Q: The target is a transposase from Clostridia.

Target sequence: MRIWGKVIKNNKIIKDEVVISDGEGSYQDNLKLCIKELCYKLDISKPYWLPPNVKEYNRRRKTTFNENHFIDEIDFDKFIIEEISSEEN

Starting minibinder: NKREKILEKLVYLLMRMEILRKKGKGKSYKYVKKEFEKVLEEFIKETGKSKEEALKEIKEEAKKYKL

Co-folded model of the target and the binder:
């Protein structure tokens, strides 16, 4: 799986990363590892993964975190994760 | 089903309480806690479980959301 993480401030992407997981674990386990790695690379705190985020991600392969998902104060507006389609080769 | 929807709501409220407590938002925490207790009563009536058993199930379900 390939997960794109974007940090948004003032309607602009101020930093982003792509992480890849090819582990043999479940989809959900690999997704959680990707989110943790994105937070590490983007130098942001880990958000809380809430039931509404799970439902949104399951529908759209995309979800948004805002200040309500973080314990620490954040200096950005949104953190967005999105699965990028694999190339069909 | 109704049981699963009530359980999902309880997990959501429990996690909201944790976030609000850790952020030091005491007024908001108390508000969400009142809602959690109301929905917990519905869950207890729906399942026939004791409060202690219900809380244990809710906490176990919440583990599925841990990053």
């Amino acid at each position: 799986m390939r997960i794109w993480g974007k940090v948004i401030k003032n309607n602009k992407i101020i930093k982003d990363e792509v992480v890849i997981s090819d582990g043999e674990g479940s989809y959900q386990d690999n997704l959680k590892l990707c989110i943790k790695e994105l937070c590490y690379k983007l130098d942001i705190s880990k958000p809380y993964w809430l039931p509404p985020n799970v439902k949104e991600y399951n529908r759209r392969r995309k979800t948004t975190f805002n200040e309500n998902h973080f314990i620490d104060e954040i200096d950005f507006d949104k953190f967005i994760i999105e699965e990028i389609s694999s190339e069909e080769n | 089903n109704k049981r699963e929807k009530i359980l999902e709501k309880l997990v959501y409220l429990l996690m909201r309480m944790e976030i609000l407590r850790k952020k030091g938002k005491g007024k908001s925490y108390k508000y969400v806690k009142k809602e959690f207790e109301k929905v917990l009563e519905e869950f207890i009536k729906e399942t026939g479980k004791s409060k202690e058993e219900a809380l244990k199930e809710i906490k176990e379900e919440a583990k599925k959301y841990k990053l």

A: All structures and outcomes here are computed predictions, with nothing measured in a lab.

Q: What does Y65R, in the binder's third helix, do?

A: The calculation strongly disfavors it. The binder's Y65 rests against the target's L50, P51 and V54, whereas the arginine variant has no reliable predicted placement on the target. A flexible, charged side chain is probably a poor substitute for a ring on this nonpolar patch.

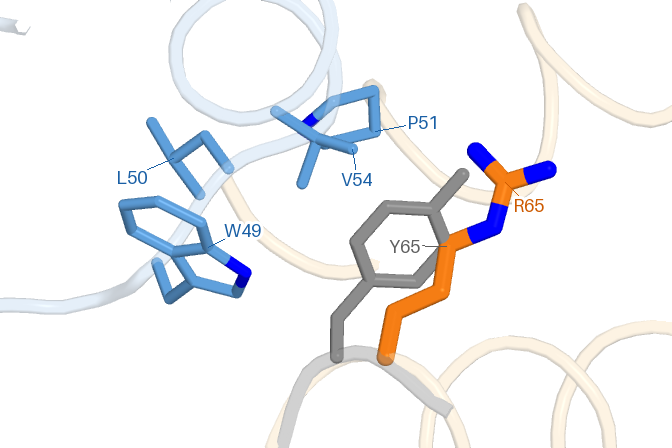
Y65R overlaid on the earlier pose, with the old side chain in gray, the new one in orange and target residues W49, L50, P51 and V54 in blue. Dashes in these pictures mark polar contacts in a single prediction; only those that persist from model to model count as bonds in the text.

Q: What about Y12F, K23R and K66L together?

A: This variant is also heavily disfavored, and its pose is uncertain. In the starting binder's first helix, Y12 lies against the target's P51 and P52, while K23 meets the target's I71 and hydrogen bonds to the backbone of E67. The binder's K66, in the terminal loop, makes a backbone hydrogen bond to the target's K32. This variant alone cannot show which mutation is responsible.

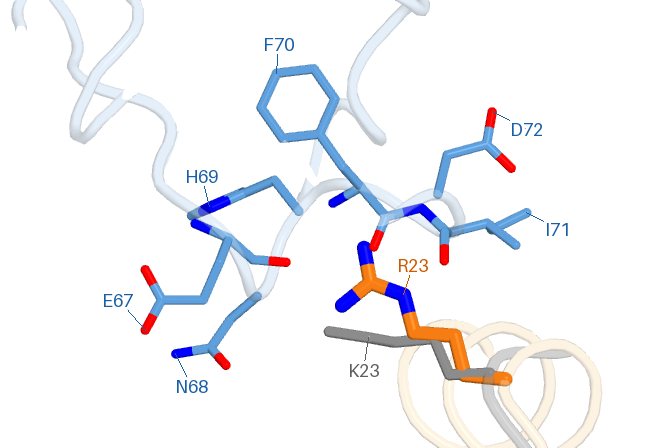
K23R overlaid on the earlier pose, near target residues E67, F70 and I71.

Q: And K66L alone?

A: It is strongly disfavored, with no dependable pose, so it could account for the previous result. The original bond to the target's K32 uses backbone atoms that leucine also has, so the contacts do not explain the loss.

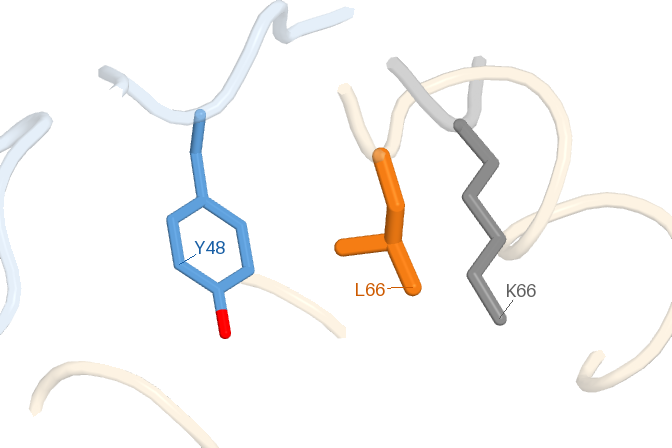
K66L, shown with the target's Y48.

Q: How does the combination of Y12V, Y65K and L67Y fare?

A: The calculation disfavors it by a wide margin and cannot place it with confidence. The binder's L67, at the end of the chain, normally nestles among the target's K32, I35, P47 and W49. Tyrosine may be too bulky there, and the other mutations remove rings from around the target's P51, but their effects cannot be separated.

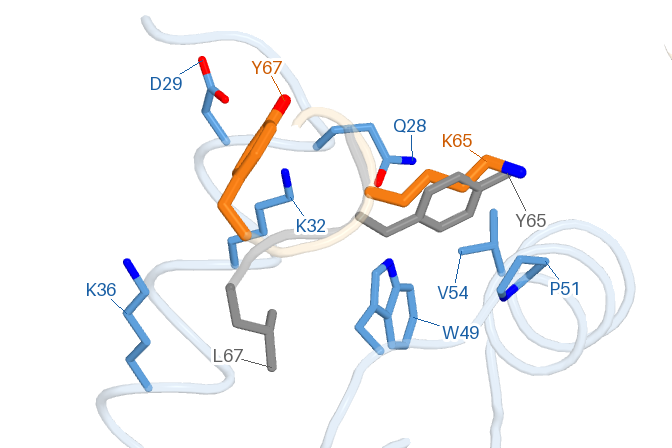
Y65K and L67Y overlaid on the earlier pose, with target residues including K32, K36, W49, P51 and V54.

Q: What happens with E8K, in the first helix?

A: It is sharply disfavored. The binder's E8 lies against the target's K55 and forms a salt bridge with it, and the variant has no clear pose. Lysine would bring like charges together, a plausible cause.

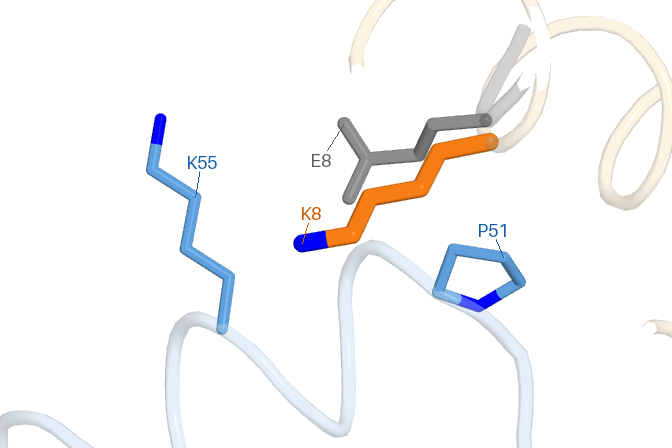
E8K beside the target's P51 and K55.

Q: What comes of Y12I, M15Y and K23I?

A: Together they are strongly disfavored, and the new contacts cannot be trusted. In the starting design, the binder's M15 sits against the target's L50, where a rigid ring may fit poorly. The isoleucines also remove the binder's Y12 ring and the hydrogen bonding amine of its K23. Any of these first-helix changes could contribute.

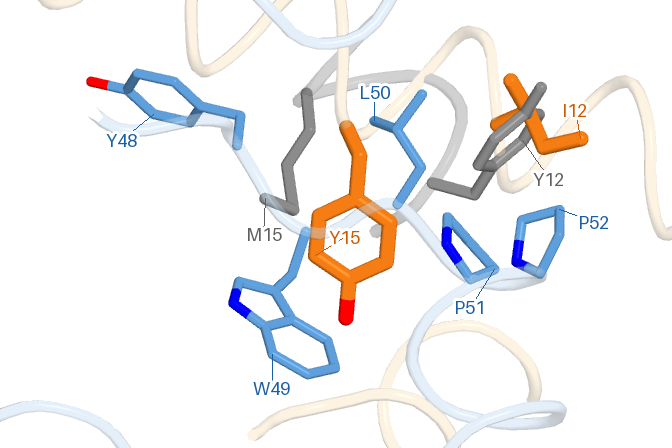
Y12I and M15Y with the target stretch from Y48 to P52.

Q: How about E8D?

A: The calculation heavily disfavors this too, leaving the pose unresolved. Aspartate keeps the negative charge but is a carbon shorter, so it may not reach the target's K55 as glutamate does. Charge alone appears insufficient.

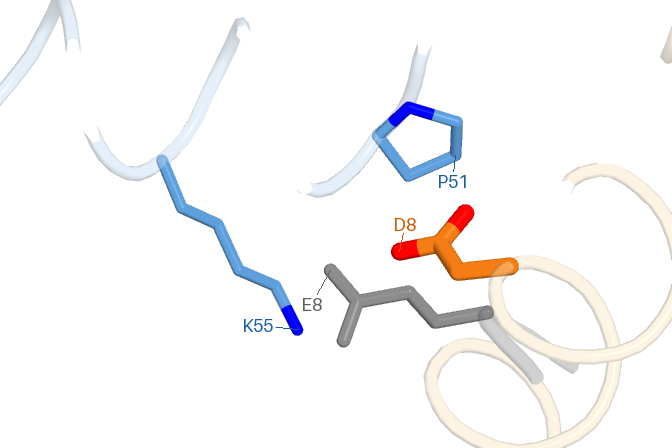
E8D near the target's P51 and K55.

Q: And Y12R, K23W and Y65R in one variant?

A: They are disfavored by a large margin, so the starting sequence remains the best design so far. The replaced side chains meet the target around P51 and I71, and no reliable arrangement emerges for their substitutes. Y65R is very costly by itself, so this says little about the other two mutations.

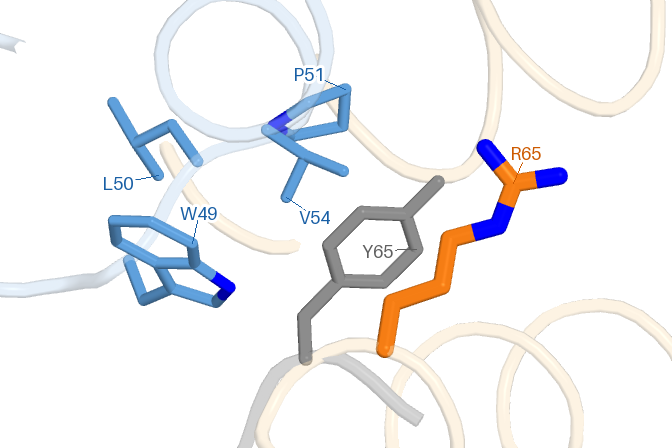
Y65R from this variant overlaid on the earlier pose, with the target's W49, L50, P51 and V54.

Q: What does R16M, in the first helix, do?

A: The calculation favors it, and it is carried forward in the best design so far. The binder's R16 has no consistent contact with the target, while M16 just grazes the target's L50. Elsewhere, the binder's Y65 gains contact with the target's W49. Replacing a charge with a nonpolar side chain beside this patch may help neighboring residues settle against it.

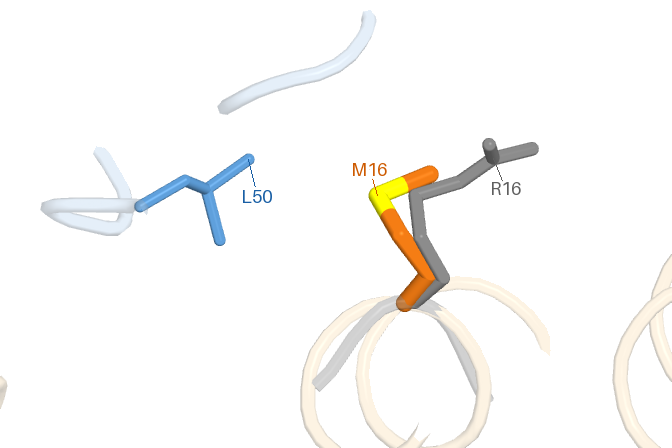
R16M next to the target's L50.

Q: On that background, what about Y12S, I19M and K66A?

A: This set is strongly disfavored and yields no trustworthy pose. In the best design so far, the binder's Y12 covers the target's L50, P51 and P52, and its I19, on the same helix, meets the target's Y48 and L50. Serine would give up much of that nonpolar surface, but the changes at binder positions 19 and 66 prevent singling it out.

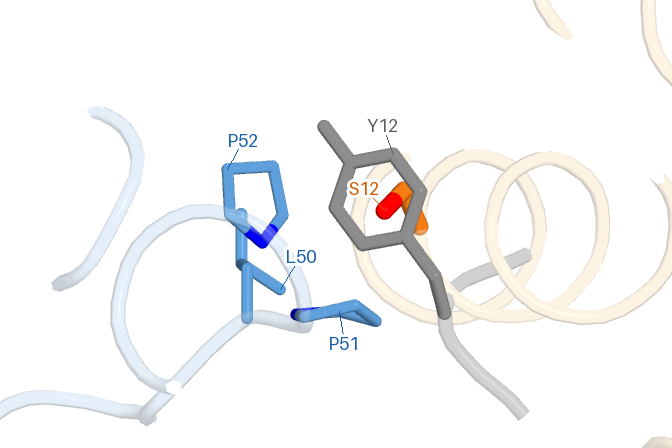
Y12S with the target's L50, P51 and P52.

Q: How does E8I fare?

A: It is disfavored, though not drastically. The binder's E8 now touches the target's P51 as well as K55. Isoleucine keeps the P51 contact but loses K55, salt bridge included, which probably explains the cost. Its nonpolar fit against proline may offer some compensation that lysine and aspartate do not, although those variants also lack R16M.

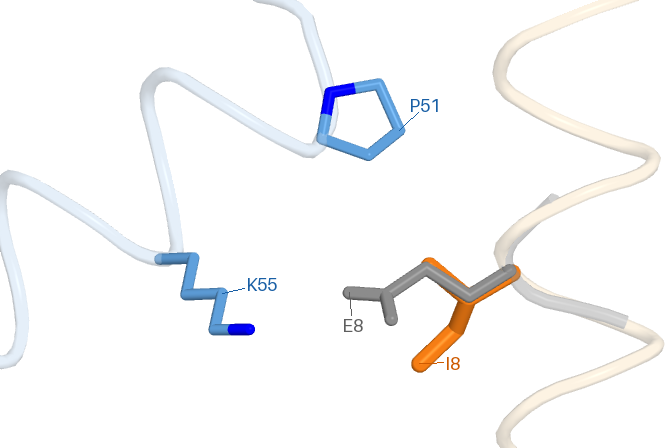
E8I alongside the target's P51 and K55.

Q: What about Y65I, K66D and L67A, at the binder's tail?

A: The calculation strongly disfavors them, and where the binder would sit is unclear. Its Y65 and L67 together cover a largely nonpolar target surface that includes I35, P47, W49 and V54. Smaller side chains may leave gaps there, though no mutation's share is isolated.

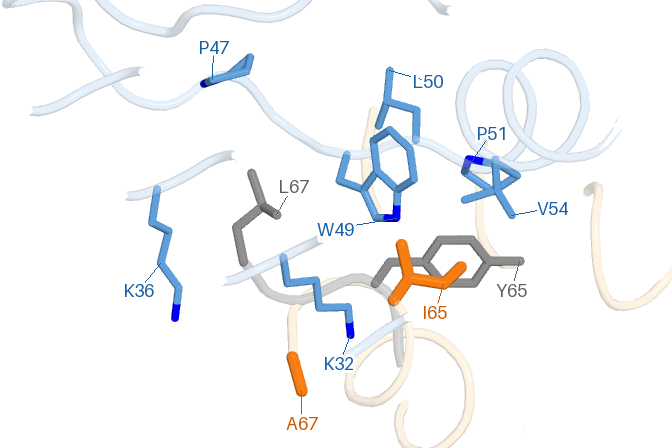
L67A and Y65I overlaid on the earlier pose, with target residues including K32, P47, W49 and V54.

Q: And M15V?

A: That mutation is heavily disfavored. The binder's M15 reaches the target's L50, while the valine variant cannot be placed reliably. Valine is shorter and branches next to the backbone, so it may both miss L50 and suit the helix less well.

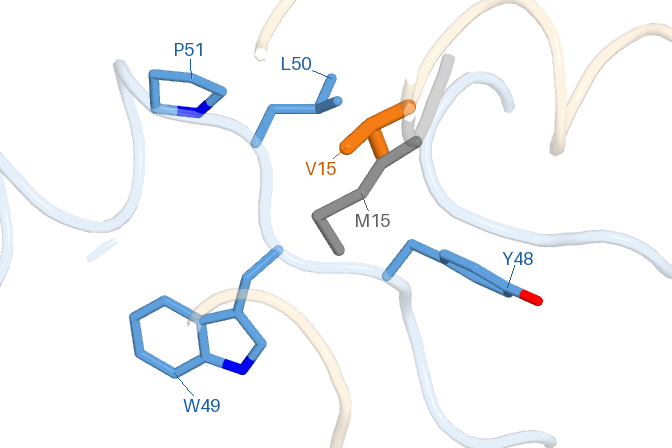
M15V with the target's Y48, W49, L50 and P51.

Q: What does K66A do by itself?

A: It is strongly disfavored. The backbone hydrogen bond to the target's K32 gives way to a glancing contact, suggesting that the side chain influences how the loop sits. This mutation could also be enough to explain the result for Y12S, I19M and K66A.

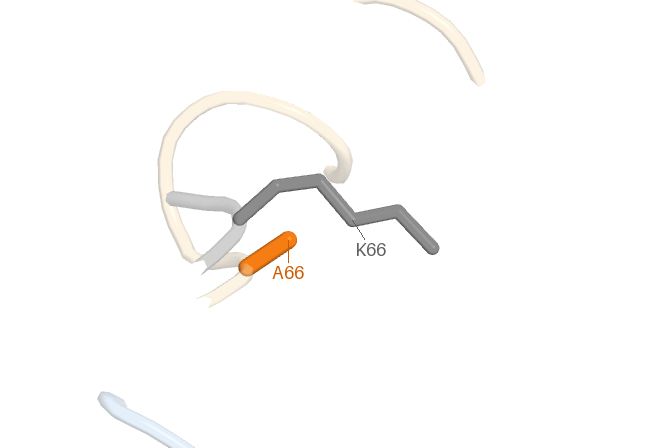
K66A, with no target residue near enough to be drawn.

Q: What happens with K5E, K64S and K66E?

A: The calculation favors this variant, which becomes the best design so far with all three mutations added to R16M. The contacts offer no direct explanation. Binder position 5, in the first helix, has no lasting target contact before or after, and S64 in the third helix and E66 in the loop keep the backbone hydrogen bonds to the target's K32. A less positive binder may better suit a target face bearing K32, K36 and K55, but no single mutation can take the credit.

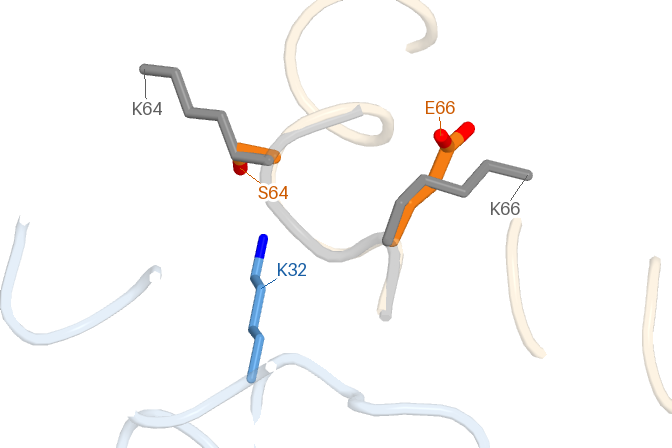
K64S and K66E with the target's K32.

Q: From there, how does Y65F fare?

A: It is disfavored by a wide margin, with no dependable pose. The binder's Y65 lies against the target's W49, L50, P51 and V54, and phenylalanine lacks only its hydroxyl. That group seems to matter, although the contacts do not reveal why.

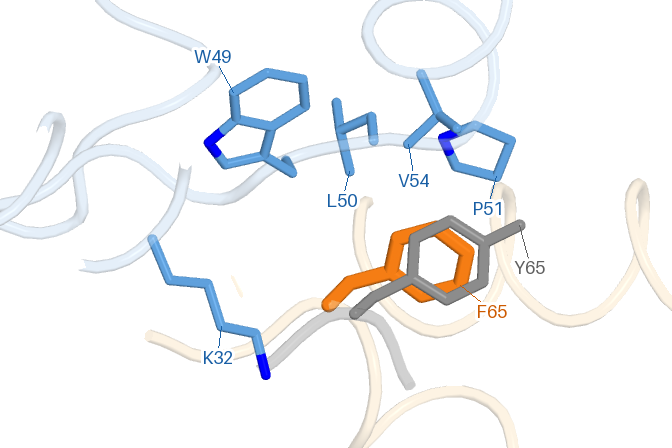
Y65F among the target's K32, W49, L50, P51 and V54.

Q: And M15W?

A: The calculation strongly disfavors it. The binder's M15 leans on the target's L50, but with tryptophan the placement becomes uncertain. Since both a smaller and a larger side chain fare poorly, this spot probably suits methionine's slim, flexible shape.

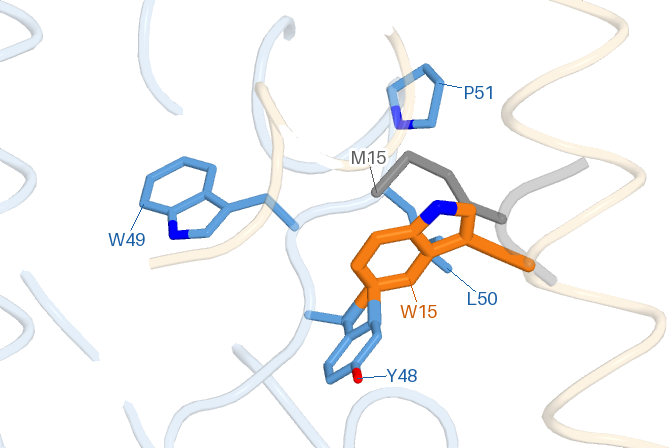
M15W with the target's Y48, W49, L50 and P51.

Q: Which design is best overall?

A: The one carrying K5E, R16M, K64S and K66E. It is strongly favored over the start, and its interface is predicted with confidence.

Final sequence: NKREEILEKLVYLLMMMEILRKKGKGKSYKYVKKEFEKVLEEFIKETGKSKEEALKEIKEEAKSYEL

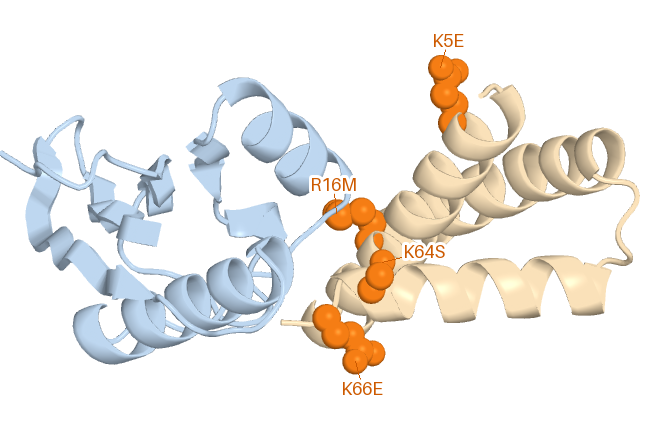
The whole final complex, with the target in pale blue, the binder in pale orange and the side chains changed by K5E, R16M, K64S and K66E as orange spheres.

Q: What does this target want from a binder?

A: The predictions favor close coverage of the target's largely nonpolar stretch from P47 to V54, supplied by the binder's V11, Y12, M15, I19, Y65 and L67. The clearest preferences are for methionine at 15 and tyrosine at 65, with methionine also favored over arginine at 16. The case for Y12, I19 and L67 rests mainly on their contacts, since they change only in combinations.

Around that core, the predictions favor glutamate at binder position 8, long enough to pair with the target's K55, and a tail whose backbone at 64 and 66 hydrogen bonds to the target's K32. Serine and glutamate there are favored as a set with E5. In the modelled complex, the binder's E18 also hydrogen bonds to the target's Y48, and its K22 and K23 meet the target's I71, with K23 bonding to the target backbone at E67 and F70.

The changes to avoid in the binder, according to the predictions, are shortening E8 or removing its negative charge, putting valine or tryptophan at 15, replacing Y65 even with phenylalanine, and placing leucine or alanine at 66.